Side-chain substitutions in a minibinder for a bacterial ABM domain

The target is a bacterial ABM domain-containing protein, with the sequence MAVKILIKRKFKHGNIQAASRFVINNRSGAMQQPGYISSETLRSIDDKDKILVVSMWENMEAWEAWKNSEIRKANVAELNDYLIGEAEYERYSLGLPLE

The binder, a 78-residue miniprotein, starts as SRRRRLRRRLIRRFLRAAREGFGGDPNSPEYRHFARIVRYNVDQEDFAYSASDYLEPRGLSDLVPLLERFVREYRALR

A model of the two together, with the target as the first chain:
Amino acid sequence: MAVKILIKRKFKHGNIQAASRFVINNRSGAMQQPGYISSETLRSIDDKDKILVVSMWENMEAWEAWKNSEIRKANVAELNDYLIGEAEYERYSLGLPLE
Amino acid sequence: SRRRRLRRRLIRRFLRAAREGFGGDPNSPEYRHFARIVRYNVDQEDFAYSASDYLEPRGLSDLVPLLERFVREYRALR
């Protein structure tokens, strides 16, 4: 069952430029992964230092394989110094249950 | 709409042309993965860069000029 992963990040003031490099590089890596479908990057209208990434994967196993990969871990580690706090993750399956 | 139909036609034309670079088989897993990437991600601002970065390590750099033309034409319909 396809899933959507929402990743919310708050950047230290003046550091949003790091998000662009990260998004581009991380999307390129994610596109290589089995089960990747899409991703979209949104900048909060209400808080210009807040970024939302919405990604879509064939299933949770595909997402978890990418999340736990050394490539993704390295990408995320390079971003840490630019953030306030830690990224918040929310996970959604598509559709409402039919049963 | 007319614009949405033209966009779908551009995607189909690009993917048919790109298929030859993947060996010509429309059912190959590698081609089907790339086709899905195109269909679901073409509207992202960094798509041309990300898709080129997908093609180049796979020995498909010859498709990059075709991809860049496709993205230009696709965006001109916005």

All structures and binding effects described here come from computation, not measurement.

The first step changes the binder's arginine 36 to isoleucine. This second-helix arginine hydrogen-bonds to the backbone of target Tyr36, rests against Ile37 and forms a salt bridge with Glu58. Predicted binding drops, and the parent sequence stays. No reliable complex emerges, plausibly because isoleucine offers neither charge nor a side-chain hydrogen-bond donor.

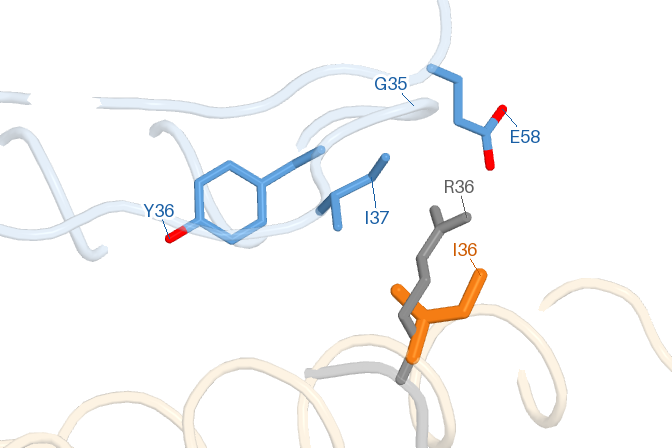
Arginine 36 to isoleucine near target Tyr36, Ile37 and Glu58, with the old side chain gray, the new one orange and target residues blue. These views use one predicted model apiece and draw its polar contacts as dashes; a bond that most other predictions lack is treated as absent in the text.

The next step combines tyrosine 40 to phenylalanine, aspartate 46 to glutamate and tyrosine 54 to tryptophan. The original residues touch, respectively, the target's Ile37, Ile24 and Arg27, and Gln32. Here the substitutions lower predicted binding and are discarded. The binder's placement is uncertain, so no single cause can be identified.

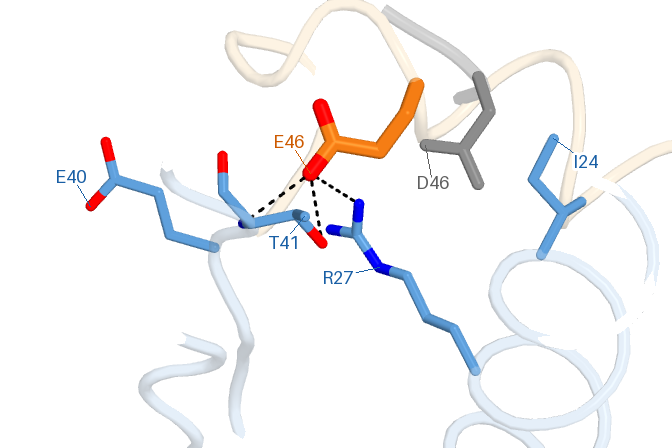
Aspartate 46 to glutamate beside target Ile24 and Arg27.

Aspartate 46 to valine alters a loop residue that lies against target Ile24 and pairs with Arg27. This binder is predicted to bind far more weakly than the parent sequence. It finds no dependable docking position, suggesting that a hydrophobic group cannot replace the carboxylate facing the target's arginine.

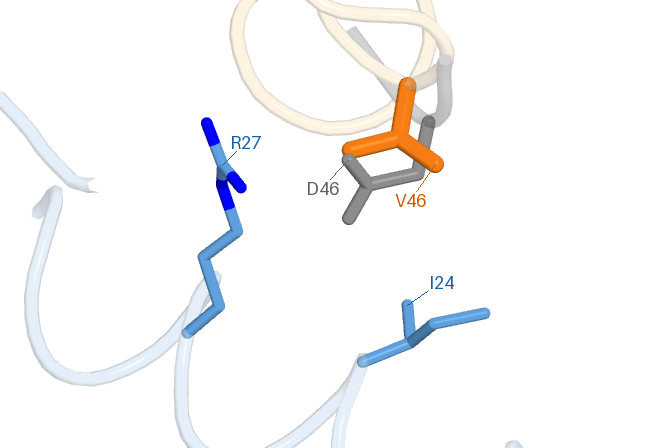
Aspartate 46 to valine beside target Ile24 and Arg27.

In the third helix, aspartate 53 to leucine accompanies arginine 58 to glutamine. The aspartate hydrogen-bonds to target Ser28, the arginine to Gln32. Predicted binding is weaker, and neither is kept. Leu53 meets the target's Ile24 and Ser28, but Gln58 makes no lasting contact, and the binder's Arg36, Asn41 and Asp46 lose some packing. Either substitution could be responsible.

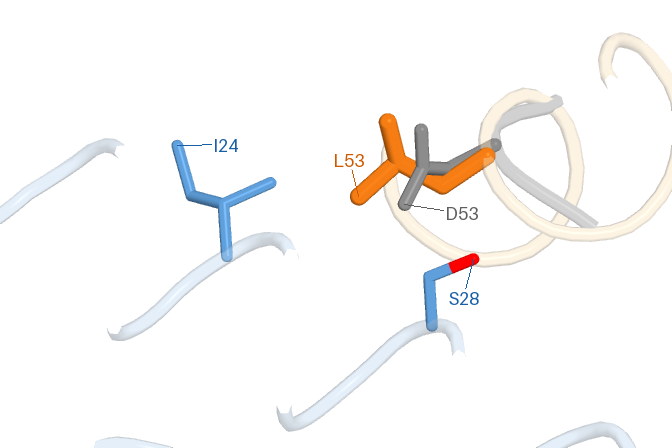
Aspartate 53 to leucine near target Ile24 and Ser28, with the old binder superimposed on the new pose.

The following step makes leucine 6 to arginine, glutamine 44 to glutamate and tyrosine 49 to glutamate. Leu6 lies outside the interface, Gln44 grazes the target's Arg27 and residues 39 to 41, and Tyr49 rests on its Ile24. Computed binding rises, and all three enter the parent sequence. Glu44 forms a salt bridge with target Arg27 and a hydrogen bond to the Thr41 backbone, despite the like-charged Glu40 nearby. Glu49 pairs with target Arg21, while Arg6 stays out of contact. Charge complementarity probably helps, though the contributions cannot be separated.

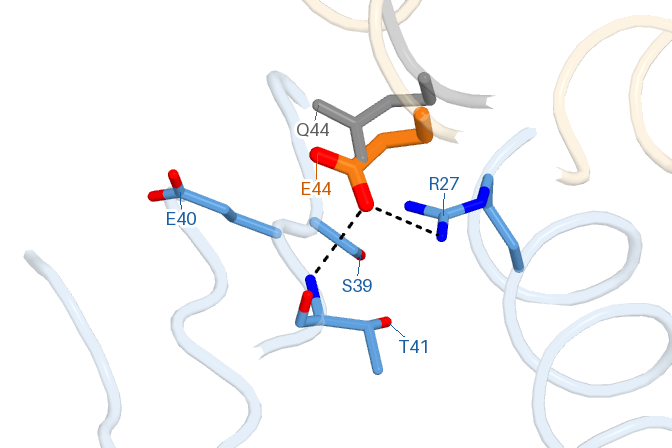
Glutamine 44 to glutamate among target Arg27, Ser39, Glu40 and Thr41.

Tyrosine 40 to leucine, serine 50 to isoleucine and aspartate 53 to isoleucine come next. Tyr40 contacts target Ile37, Ser50 nestles against Ile24, Arg27 and Ser28, and Asp53 now only brushes Ile24 and Ser28. Together they sharply lower predicted binding. No convincing complex forms; crowding at position 50 is one possible cause.

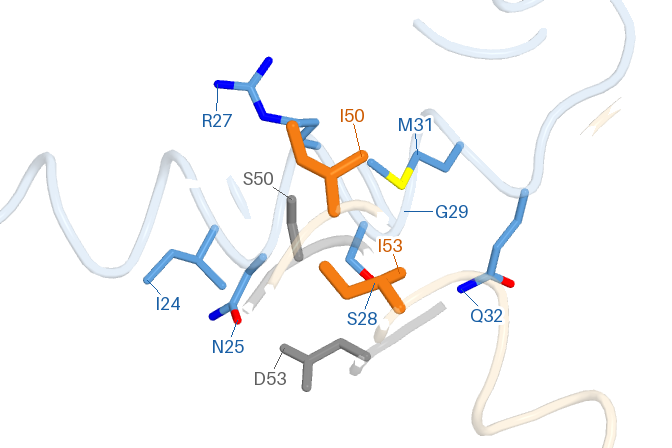
Serine 50 and aspartate 53 to isoleucine near target Ile24, Arg27 and Ser28, with the variant superimposed on the earlier pose.

Another step takes histidine 33 to isoleucine, arginine 36 to serine and isoleucine 37 to methionine. His33 and Arg36 hydrogen-bond to the target backbone at Met31 and Tyr36, and Ile37 leans on both those residues. This variant is expected to bind much more weakly than the parent sequence. Its placement is unresolved, perhaps because both backbone anchors are replaced at once.

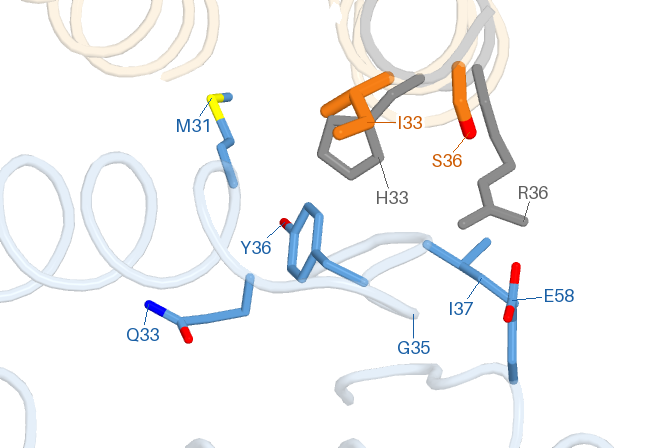
Arginine 36 to serine and histidine 33 to isoleucine near target Met31, Tyr36 and Glu58, superimposed on the earlier pose.

Phenylalanine 47 to leucine is paired with glutamate 49 to glutamine. Phe47 touches target Met31, while Glu49 contacts Ile24 and pairs with Arg21. Modelled binding is far weaker, with no trustworthy bound arrangement. Losing either the ring against the methionine or the negative charge could account for it.

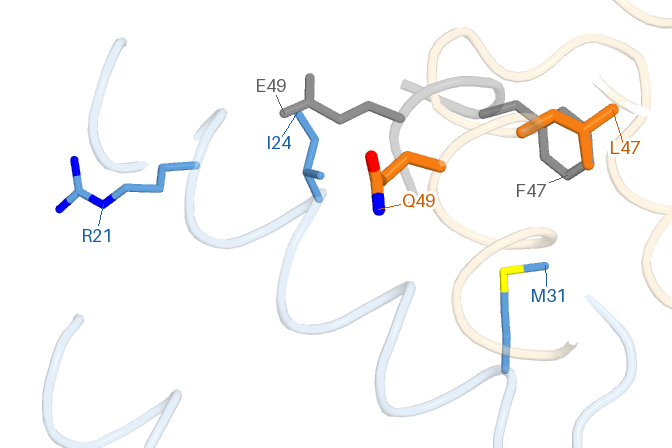
Glutamate 49 to glutamine and phenylalanine 47 to leucine near target Arg21, Ile24 and Met31.

Glutamate 45 to proline and proline 57 to alanine involve residues with no persistent target contact. Predicted binding rises, and both join the parent sequence. Pro45 remains out of contact, Ala57 skims target Gln32, and the binder's Tyr54 gains a hydrogen bond from its backbone to target Ser28. The benefit may be conformational, since proline can stiffen a loop and alanine suits a helix better.

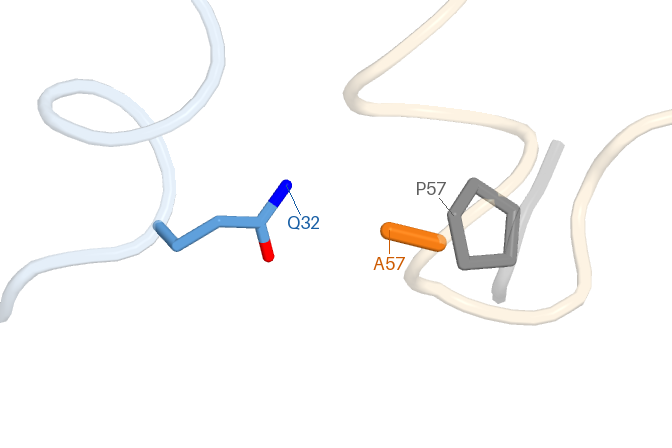
Proline 57 to alanine near target Gln32.

The next step makes glutamate 49 to methionine and serine 50 to threonine. Glu49 now touches only target Ile24, and Ser50 sits against Arg27 and Ser28. Here predicted binding falls steeply. Met49 keeps its contact and Thr50 shifts toward target Met31, while the binder's His33 and Phe47 lose their hold on that methionine. New hydrogen bonds elsewhere apparently fail to compensate.

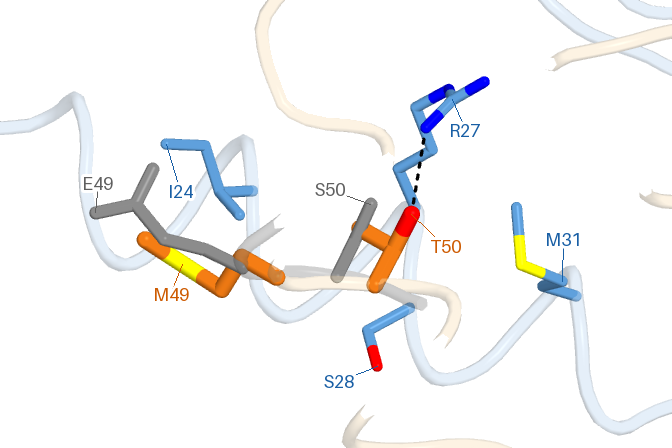
Serine 50 to threonine and glutamate 49 to methionine near target Ile24, Arg27, Ser28 and Met31.

Tyrosine 40 to leucine is then made alone, replacing a ring that covers the target's Ile37 and Ser38. This binder is predicted to bind far more weakly than the parent sequence. Leucine hardly reaches either residue, and the binder's Arg36 loses its packing on target Glu58. The flat ring seems to fit this strand better.

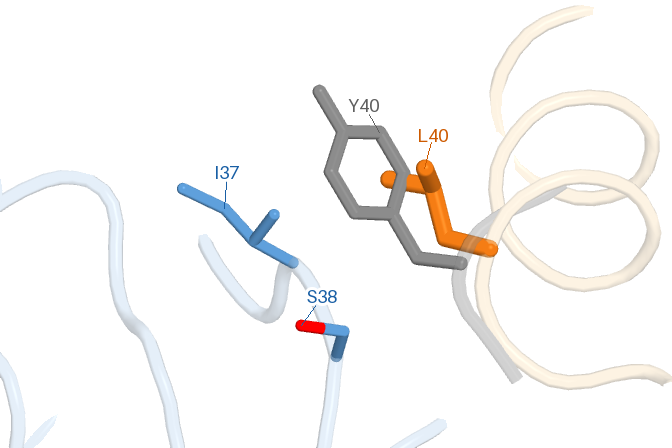
Tyrosine 40 to leucine beside target Ile37 and Ser38.

Histidine 33 to glutamate and arginine 36 to histidine replace the donors to the backbone of target Met31 and Tyr36. Computed binding is much weaker, and no well-defined complex results. Glutamate cannot ordinarily donate a hydrogen bond, and histidine lacks arginine's reach, so both may matter.

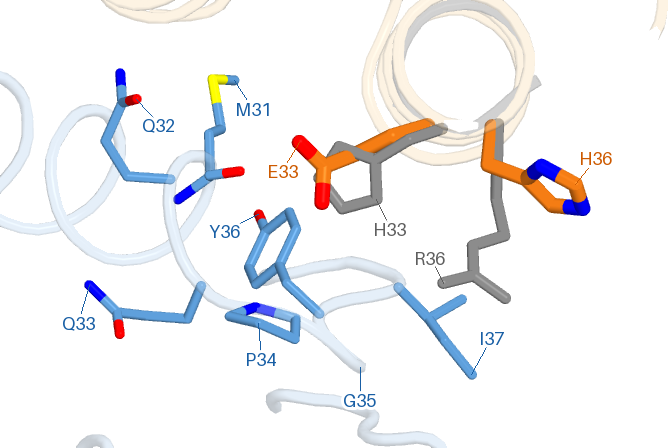
Arginine 36 to histidine and histidine 33 to glutamate near target Met31 and Tyr36, superimposed on the earlier pose.

Aspartate 53 to leucine returns by itself, at a position only lightly touching target Ile24 and Ser28. Predicted binding rises, and the parent sequence takes the leucine. It settles against Ser28, probably providing packing where a charge had no partner. The earlier decline may therefore reflect the accompanying substitution at position 58, or the different parent sequence.

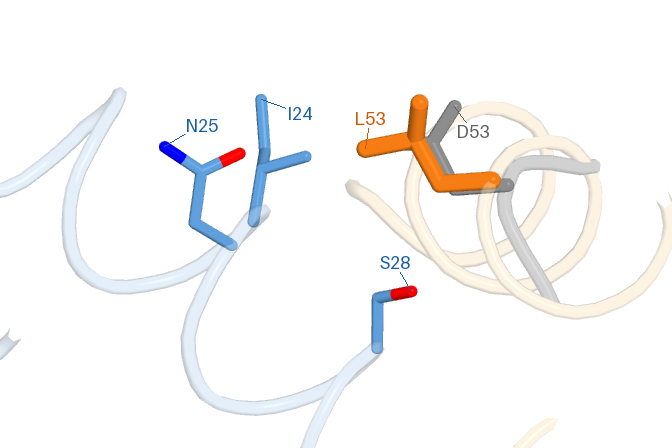
Aspartate 53 to leucine near target Ile24, Asn25 and Ser28.

Arginine 36 to histidine, also alone, revisits the contacts with target Tyr36, Ile37 and Glu58. The substitution greatly lowers predicted binding. Histidine still touches target Ile37, but the hydrogen bond and salt bridge vanish, and the binder's Ile37 parts from target Tyr36. Packing alone appears insufficient here.

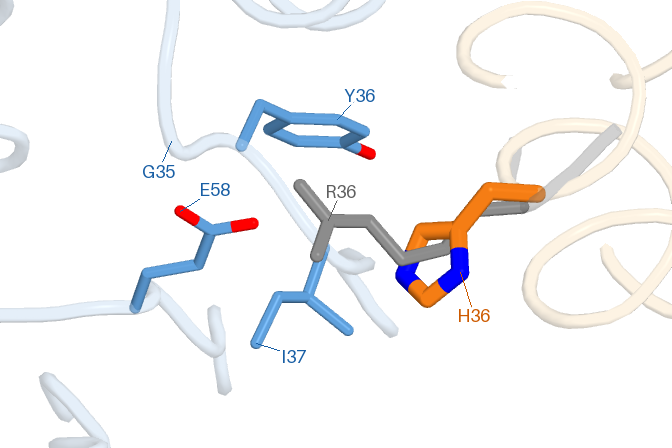
Arginine 36 to histidine near target Tyr36, Ile37 and Glu58.

Glutamate 49 to methionine, serine 50 to tyrosine and tyrosine 54 to histidine reshape the third helix. The original residues line the target helix from Ile24 to Gln32, with the backbones of Ser50 and Tyr54 hydrogen-bonded to Ser28. This variant is expected to bind far more weakly than the parent sequence. Met49 and Tyr50 still contact the target, but His54 scarcely does, and both bonds to Ser28 disappear. The binder's Arg36 and Glu44 also lose hydrogen bonds, suggesting that bulk at position 50 may unseat the interface.

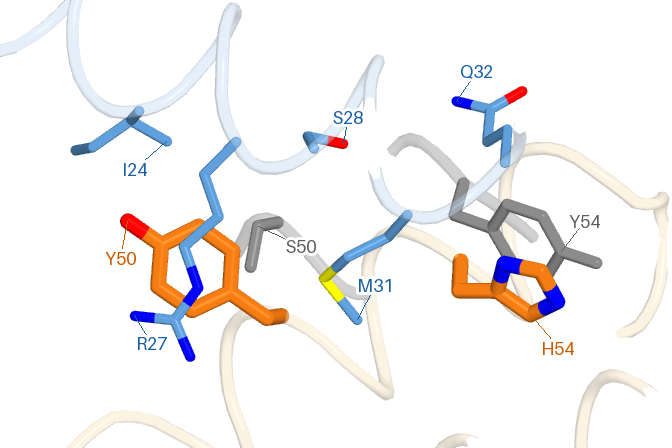
Serine 50 to tyrosine and tyrosine 54 to histidine along target Ile24, Arg27, Ser28, Met31 and Gln32.

Isoleucine 37 to leucine accompanies glutamate 44 to glutamine. Ile37 touches target Met31 and Tyr36, and Glu44 bridges to Arg27. Predicted binding is much weaker. Leu37 keeps both contacts and Gln44 still bonds to the target's Thr41 backbone, but the salt bridge is gone. That loss may outweigh relief from repulsion by target Glu40, although leucine's shape could also contribute.

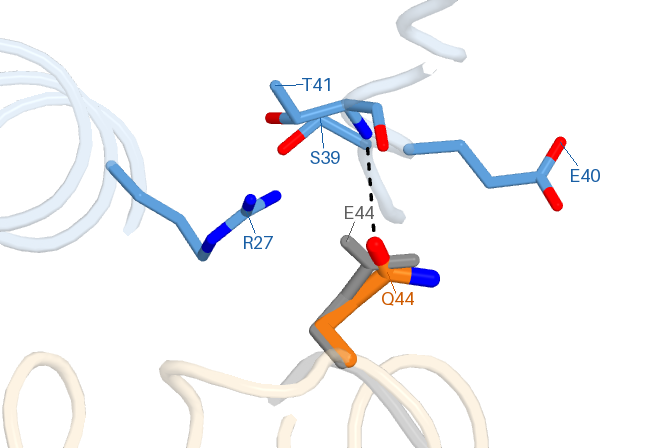
Glutamate 44 to glutamine among target Arg27, Ser39, Glu40 and Thr41.

Tyrosine 40 to alanine and tyrosine 54 to phenylalanine alter rings resting on target Ile37 and on Met31 and Gln32, respectively. Modelled binding drops. Phe54 preserves its contacts and adds a hydrogen bond through its backbone to Gln32, whereas Ala40 makes only glancing contact. The missing ring at position 40 is the likelier cause, though the contacts do not explain why this drop is milder than with leucine.

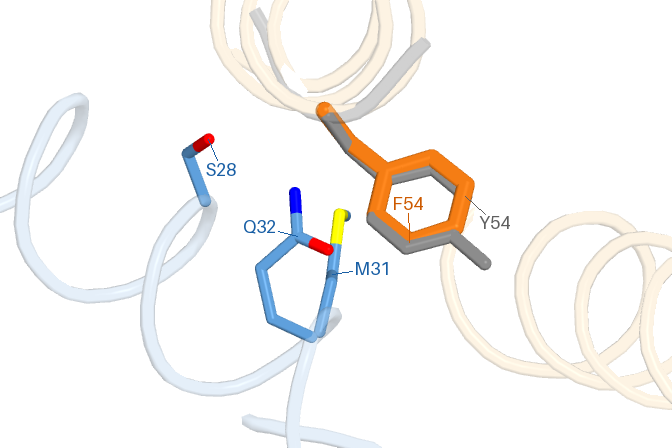
Tyrosine 54 to phenylalanine beside target Ser28, Met31 and Gln32.

Isoleucine 37 to lysine and alanine 51 to threonine both affect residues facing target Met31, the first closely and the second marginally. Here predicted binding falls sharply, and the binder has no secure placement. A charge against the target's Met31 and Tyr36 is plausibly costly, though threonine may share the blame.

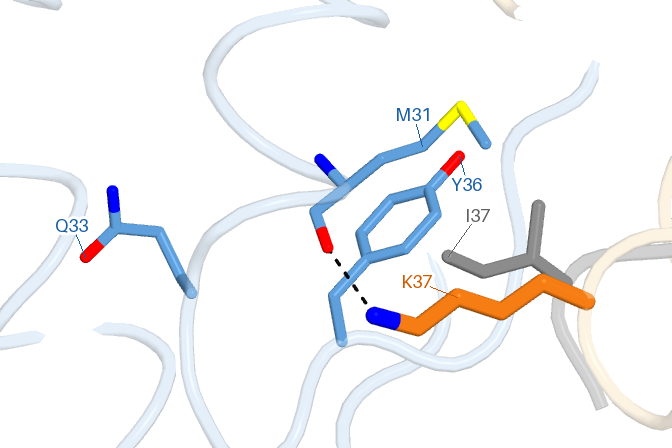
Isoleucine 37 to lysine near target Met31, Gln33 and Tyr36.

Arginine 36 to alanine trims the side chain that reaches target Tyr36, Ile37 and Glu58. This binder is predicted to bind far more weakly than the parent sequence. Alanine makes no sustained contact, and the binder's Ile37 again leaves target Tyr36, suggesting that the arginine also helps seat its neighbour.

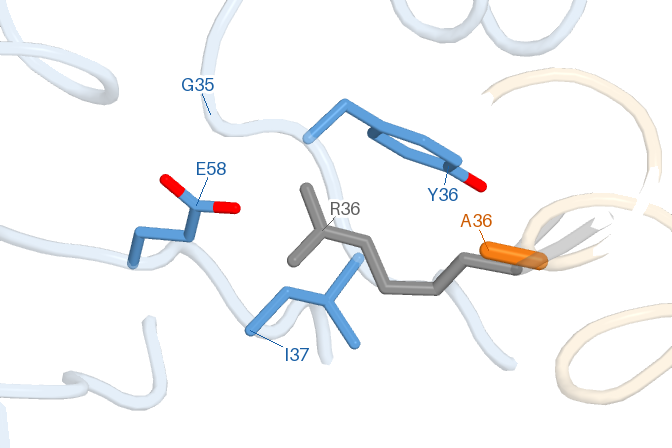
Arginine 36 to alanine near target Tyr36, Ile37 and Glu58.

The best design carries Arg6, Glu44, Pro45, Glu49, Leu53 and Ala57. Its interface is modelled with confidence, and it is predicted to bind far better than the starting design. Its sequence is SRRRRRRRRLIRRFLRAAREGFGGDPNSPEYRHFARIVRYNVDEPDFAESASLYLEARGLSDLVPLLERFVREYRALR

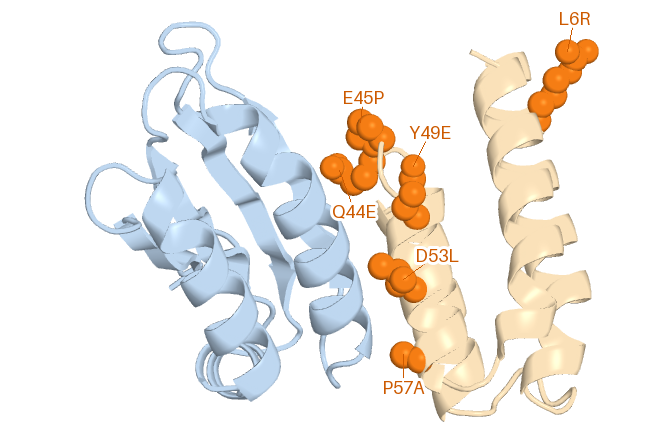
The final complex, with the target pale blue, the binder pale orange and side chains that differ from the start as orange spheres.

Along the target's strand edge, the predictions favor Arg36 in the binder, a long cationic donor spanning the target's Tyr36 backbone and Glu58, and an aromatic ring at position 40 over target Ile37. The binder's His33 and Asn41 add hydrogen bonds to the target backbone, although Asn41 is never varied. Against the target helix, the predictions favor carboxylates at binder positions 44 and 46 for Arg27, leucine at 53 beside Ser28, and Ile37, Phe47 and an aromatic residue at 54 around Met31. Glutamate at 49 and a small serine at 50 also seem preferred, but among these helix-facing positions only 46 and 53 are tested singly.

The predictions disfavor shortening Arg36, removing the ring at position 40, neutralizing the acidic loop residues and, more tentatively, enlarging Ser50 or placing a charge at position 37.